Designing an antibody Fv against a phage associated protein

Target, phage associated protein: MNYIHFFSVELPDFMARNNQVAQTLGFGSERYWFWTVDAIAEICKKYHDDELVVKQFGLLFEWLEKQAEGVAQ

Starting Fv, with heavy (H:) and light (L:) chains each numbered sequentially: VH: EVQLVQSGAEVKKPGASVKVSCKASGYTDTNYIMHWVRQAPGQGLEWIGYILPLFGKPTYARKFQGRVTMTADTSTSTVYMELSSLRSEDTAVYYCARNPPGTPGYLAYWGQGTLVTVSS VL: DVQVTQSPSSLSASVGDRVTITCRSSQSLQDNLGIDDLSWYLHKPGKAPQLLIYEASNRASGVPDRFSGSGSGTDFTLTISSLQPEDFATYYCQQSSKMRLTFGQGTKVEIK

The predicted pose of the binder on its target:
Amino acid sequence: MNYIHFFSVELPDFMARNNQVAQTLGFGSERYWFWTVDAIAEICKKYHDDELVVKQFGLLFEWLEKQAEGVAQ
Amino acid sequence: EVQLVQSGAEVKKPGASVKVSCKASGYTDTNYIMHWVRQAPGQGLEWIGYILPLFGKPTYARKFQGRVTMTADTSTSTVYMELSSLRSEDTAVYYCARNPPGTPGYLAYWGQGTLVTVSS
Amino acid sequence: DVQVTQSPSSLSASVGDRVTITCRSSQSLQDNLGIDDLSWYLHKPGKAPQLLIYEASNRASGVPDRFSGSGSGTDFTLTISSLQPEDFATYYCQQSSKMRLTFGQGTKVEIK
């Protein structure tokens, strides 16, 4: 398992794509969330559902939900 | 063909808990959203919450916050909904339901329903 | 939370009648792609709910052409162009904004 690669490449690439998709689909929209969950699932599969990778994305997903609640007015 | 098969009917006393299962088959996506919806006699459909089985992370309707727990067992493709501190008003048919593959926002597949009766 | 309200709560109609049911949302349901996240369901006693319309106007697979959905933003309509005996049921609209679902209170359609 290459955690340095995950945190230095994979995760930053995901965040960059997430920001782009949020602008296109609307941050907090249902299609944004579906894209986000789908993208995370593919990365978790690539890392064989490694416990650290899955929990890191779980924490990140929870944080994104909280931010979207603050914007959804 | 997507199938959602729920556990059987339950009879409970006030104050008890009930745990309903929903076993999924016929699809390979792991990024689905499993919702729970109930209907009490003479009432409309009421959303309880959802779980993202991938993370085991639920989101609950505000009315049920504190009384409901949703969990997932991905090894058996089964999700669970547990409702605690049961009251007679919780007598209802409980459904699991999910989005179609690739598209969120609506519930294309429904379980057969589980009758939960709470009687004193 | 986004609320949806149906009108009427119940109605009686004859076979062949045109039936309309309205659903109003407390906020716009339209996303950045112009898609309205509003669905319609049919529910009969003893059966699971059945999806009729998704994204305001798209008919689900196997749903007869007499069912149609229209509207956008906050105001939506389900229309049954020619009511059939099997259309006796309760109908629900449902919104899915921000992954939280809300159902309308339901409209019971009774066949005379």

All structures and shifts in binding below are computed, and none has been confirmed by measurement.

Step 1. Does the L:L33Y+L:K98Q variant gain or lose affinity against the starting design, our first reference? Prediction: it loses a great deal. L:L33 rests on target L25, while L:K98 only grazes the target. The variant cannot be placed reliably, so its contacts offer no explanation.

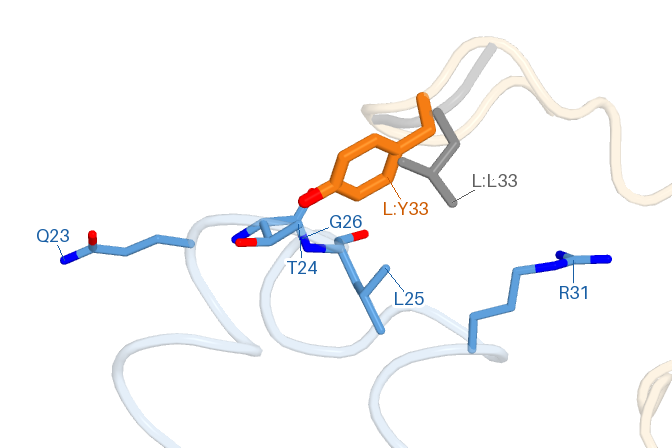
L:L33Y laid onto the earlier pose near target L25 and R31, with the old side chain gray, the new one orange and target residues blue. Only one of the repeated predictions is pictured each time, with dashes for its possible hydrogen bonds; the discussion ignores those that don't recur across predictions.

Step 2. How is binding affected by H:F55L? Prediction: positively. Phenylalanine lies against target I40, F57, G58 and F61. Leucine keeps I40 and F61, and neighbouring H:L54 now reaches I40 too. A smaller hydrophobic side chain may let the loop settle into this patch. The variant becomes the reference.

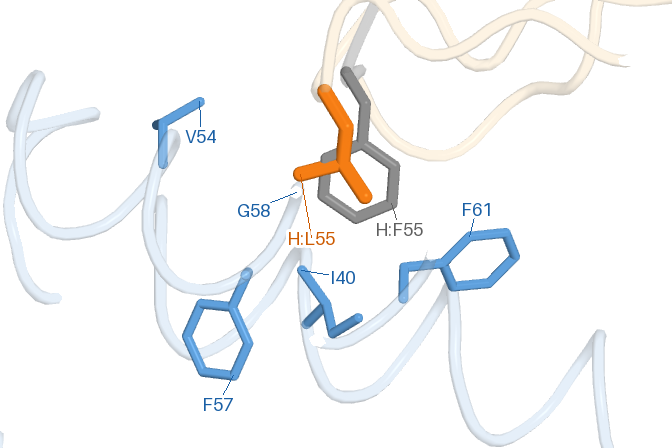
H:F55L with target I40, F57, G58 and F61.

Step 3. If the reference acquires H:G102S, which way does binding move? Prediction: probably nowhere. Serine, like glycine, only brushes target F34, and its hydroxyl finds no partner on the target. The reference stays.

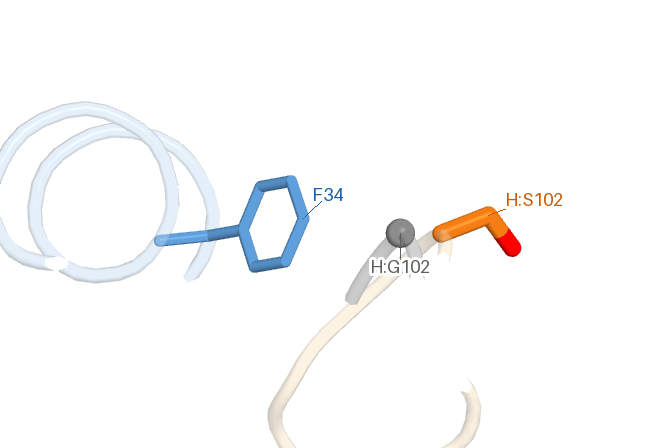
H:G102S beside target F34.

Step 4. What is the verdict on L:N32F? Prediction: unfavourable; binding goes down. The ring keeps asparagine's contact with target L25 and adds G26, but L:K98 loses target A72. This site may suit a small polar side chain better. The change is dropped.

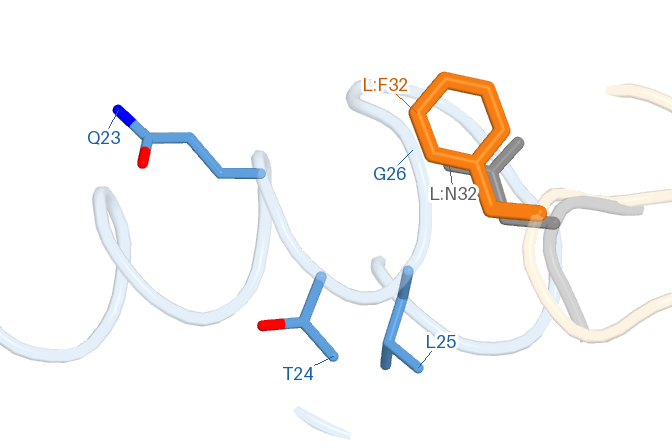
L:N32F with target Q23, T24, L25 and G26.

Step 5. Does H:K57G+L:L33V raise or lower affinity? Prediction: it lowers it sharply. Glycine gives up lysine's salt bridge to target E62 and its packing on G58. The shorter valine scarcely reaches target L25, and H:L54 leaves target I40. Either change could be responsible, and neither is kept.

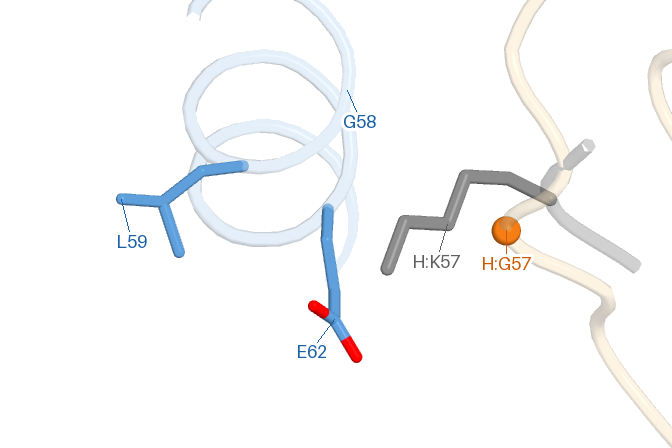
H:K57G near target G58, L59 and E62.

Step 6. How does binding respond to H:G102F+L:I35F? Prediction: negatively. Where glycine only skims target F34, H:F102 packs against W35, D38, A39 and E42 and makes a backbone hydrogen bond to D38. L:F35 sits on target R31, as isoleucine does. The added contacts do not explain the loss, and the reference stands.

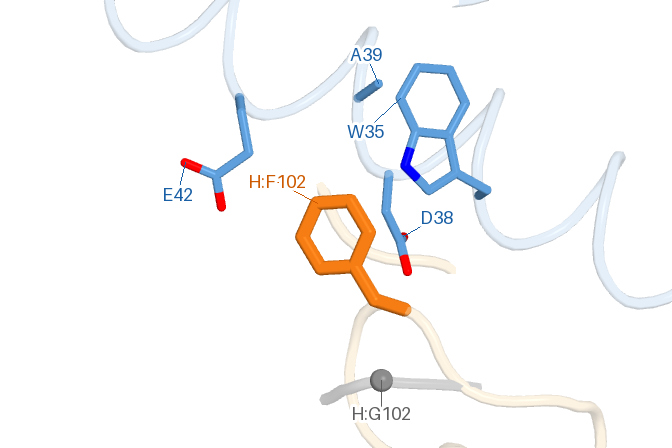
H:G102F near target W35, D38, A39 and E42, with the old binder laid onto the new pose.

Step 7. Suppose the reference takes on H:L55F+H:P104S: where does binding go? Prediction: it most likely stays flat. The restored phenylalanine trades target I40 for V54, F57 and G58, while serine keeps proline's contact with target F34 but not E30. The pose shifts, gaining packing elsewhere and losing hydrogen bonds to target E65, so the effects may cancel. The pair is not kept.

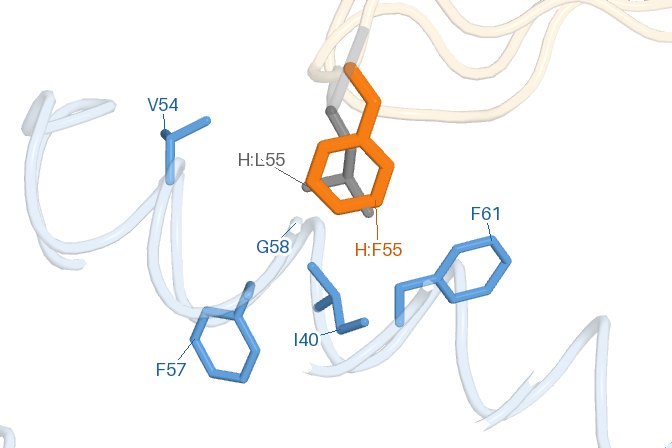
H:L55F with target I40, V54, F57, G58 and F61.

Step 8. What verdict does H:L52D+H:G102V receive? Prediction: very unfavourable; binding falls steeply. No dependable pose emerges. In the reference, H:L52 lies on target V37 and F61, where a charge would plausibly be costly, but valine replacing glycine near target F34 may also contribute. Both changes are dropped.

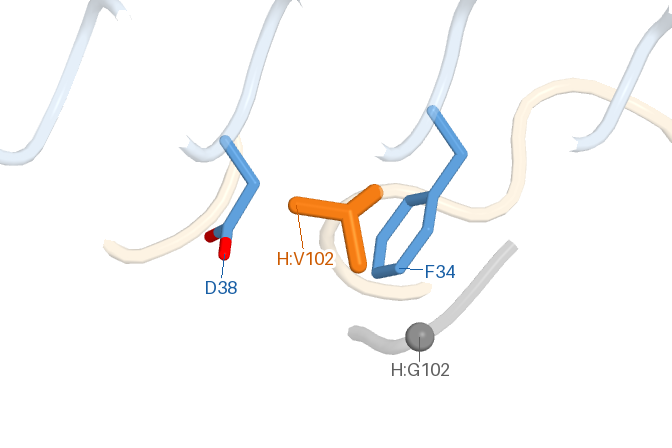
H:G102V laid onto the earlier pose near target F34 and D38.

Step 9. Is affinity gained or lost with H:K57S+L:D37R? Prediction: much is lost. Arginine turns a like-charge pairing with target E30 into a salt bridge, but brings its own charge close to target R31. Serine forfeits lysine's bridge to target E62. These costs may outweigh the gain, and the reference holds.

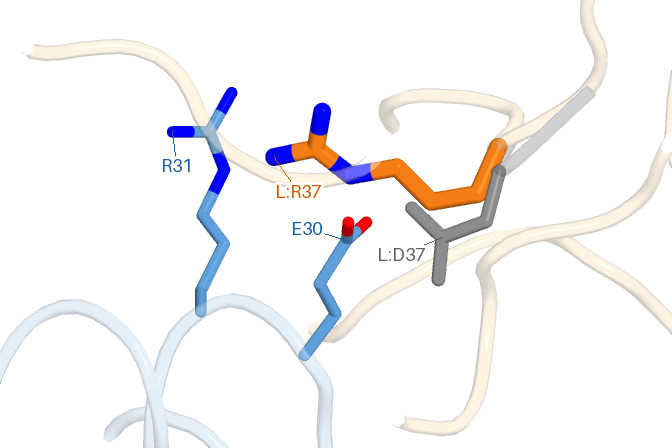
L:D37R beside target E30 and R31.

Step 10. How is binding affected by H:N31H+H:P104L? Prediction: positively. Histidine exchanges a hydrogen bond to target D38 for packing on A41. Where proline touches target E30 and F34, leucine covers W33, F34 and V37, a plausible hydrophobic match. Neither change can be credited alone, and both enter the reference.

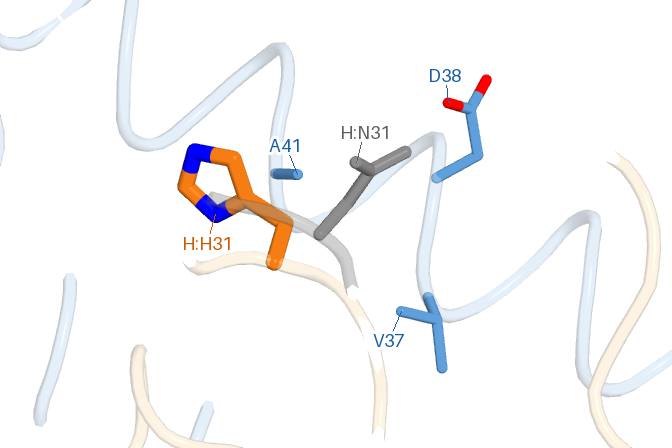
H:N31H with target V37, D38 and A41.

Step 11. If H:G56D+H:G105N is added, which way does binding move? Prediction: upward, most likely. Neither H:G56 nor H:D56 holds a steady target contact. H:N105 keeps glycine's backbone hydrogen bond to target E30 and adds a side-chain bond and packing. H:L104 and H:Y106 also engage E30, and its like-charge contact with L:D37 disappears. Better accommodation of this glutamate may explain the gain, though the changes are not separated. Both are carried forward.

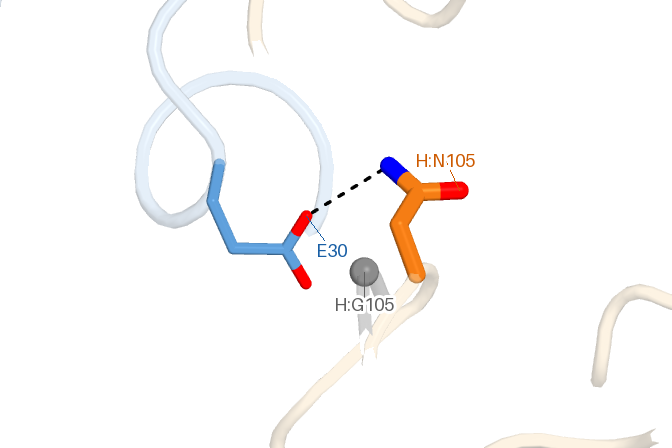
H:G105N beside target E30.

Step 12. What is the verdict on H:N105K+L:E55D? Prediction: strongly unfavourable. Lysine loses asparagine's hydrogen bonds to target E30 and puts a positive charge near R31. Aspartate, one carbon shorter than glutamate, no longer bridges to target R31. Either loss could matter, and the reference is unchanged.

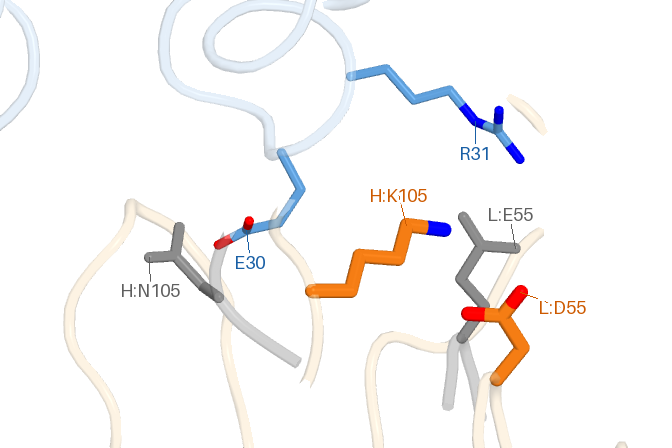
H:N105K+L:E55D with target E30 and R31.

Step 13. Does the H:N105D+L:L33I variant gain or lose affinity? Prediction: it loses heavily. Aspartate still touches target E30, but the hydrogen bonds from this position and H:L104 vanish. Isoleucine retains leucine's contact with target L25. Suspicion therefore falls on swapping an amide donor for an acid, though this is not isolated. Neither change is kept.

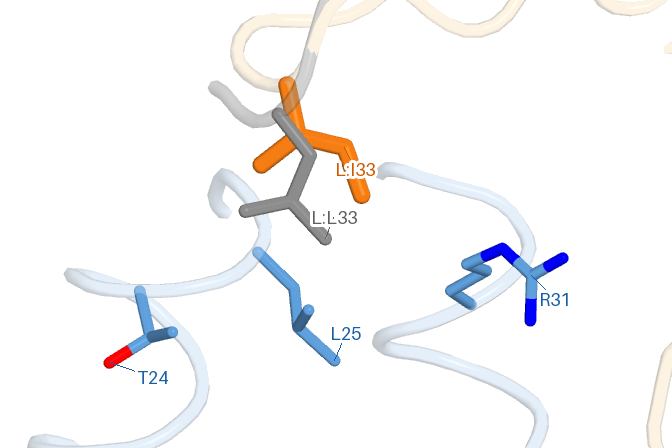
L:L33I near target T24, L25 and R31.

Step 14. What does H:N105R+L:L29I do to binding? Prediction: it weakens it greatly. Arginine keeps the backbone hydrogen bond to target E30, but loses the side-chain bond and lies against the like-charged R31. Neither L:L29 nor L:I29 steadily touches the target, making arginine the likelier cause. The reference stays.

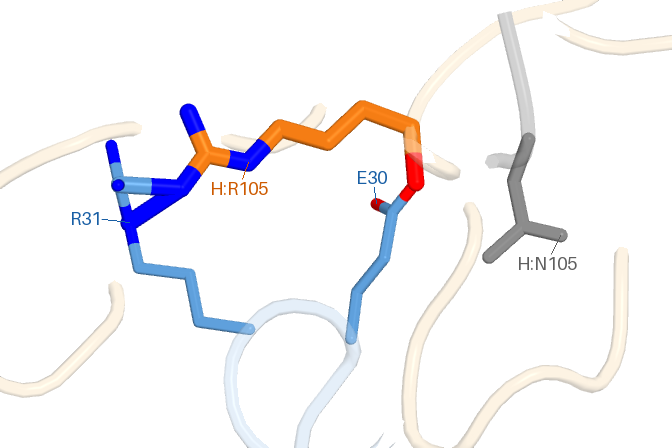
H:N105R near target E30 and R31, with the old binder laid onto the new pose.

Step 15. Should the reference acquire H:H31D+L:K98S, where would binding go? Prediction: probably upward. Aspartate gives up histidine's packing on target V37 and A41. Serine only skims target G28, losing lysine's contacts with G28, A68 and V71. Meanwhile H:Y32 gains packing on target F34 and V37 and a hydrogen bond to D38, which may more than repay those losses. Both changes join the reference.

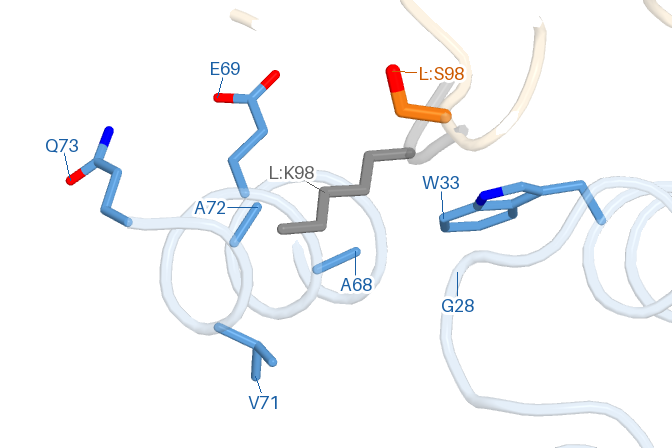
L:K98S near target G28, A68 and V71.

Step 16. What verdict does H:L55N receive? Prediction: very unfavourable; binding drops sharply. Leucine covers target I40, F57, G58 and F61. Asparagine keeps only G58 and hydrogen-bonds to the backbone of target V54. That bond apparently cannot replace the hydrophobic packing, and the change is dropped.

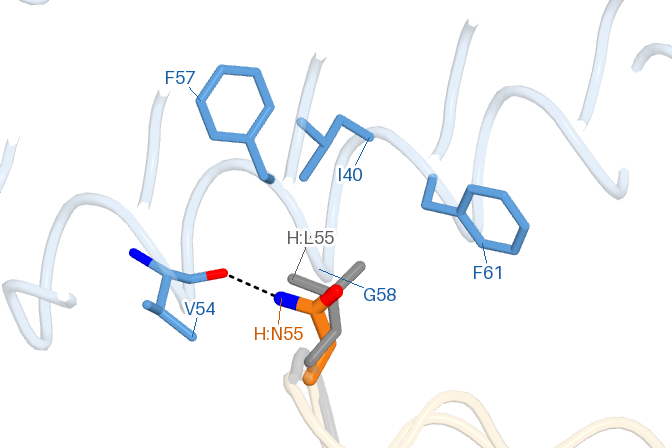
H:L55N with target I40, V54, F57, G58 and F61.

The best design is the reference from step 15, predicted to bind far better than the start. It carries H:N31D+H:F55L+H:G56D+H:P104L+H:G105N+L:K98S.

Final sequence: VH: EVQLVQSGAEVKKPGASVKVSCKASGYTDTDYIMHWVRQAPGQGLEWIGYILPLLDKPTYARKFQGRVTMTADTSTSTVYMELSSLRSEDTAVYYCARNPPGTLNYLAYWGQGTLVTVSS VL: DVQVTQSPSSLSASVGDRVTITCRSSQSLQDNLGIDDLSWYLHKPGKAPQLLIYEASNRASGVPDRFSGSGSGTDFTLTISSLQPEDFATYYCQQSSSMRLTFGQGTKVEIK

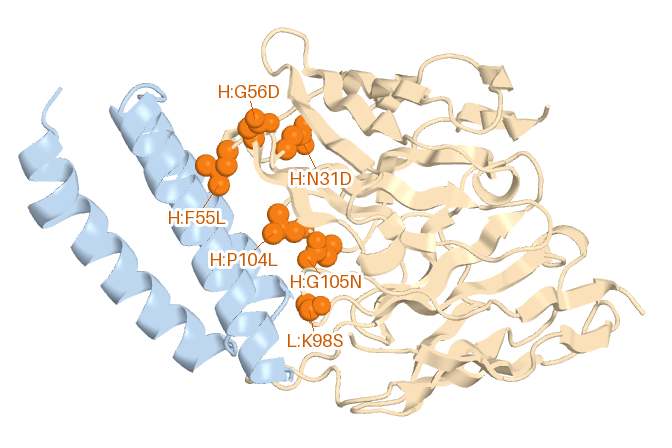
The final complex, with the target pale blue, the binder pale orange and side chains that differ from the start as orange spheres.

What does this target want from a binder? The predictions favour aliphatic side chains on its hydrophobic surface. H:L52, H:L54 and H:L55 cover the region around target I40, A41 and F61, with leucine at H:55 preferred to phenylalanine and greatly preferred to asparagine. H:L104 and the aromatic H:Y32 share target F34 and V37, while L:L33 rests on target L25.

Around this core, they favour matched polar partners: neutral H:N105 at target E30, L:N32 along the backbone of target Q23 and L25, and acidic L:E55 at target R31. Basic H:K57, H:R62 and L:R100 pair with target E65 and E69.

They disfavour polar replacements at H:52 and H:55, charge of either sign at H:105, positive charge near target R31, shortened salt-bridge partners, and added aromatic bulk at L:32, L:33 or L:35. Of these warnings, only H:L55N and L:N32F rest on single changes; the others are inferred from pairs.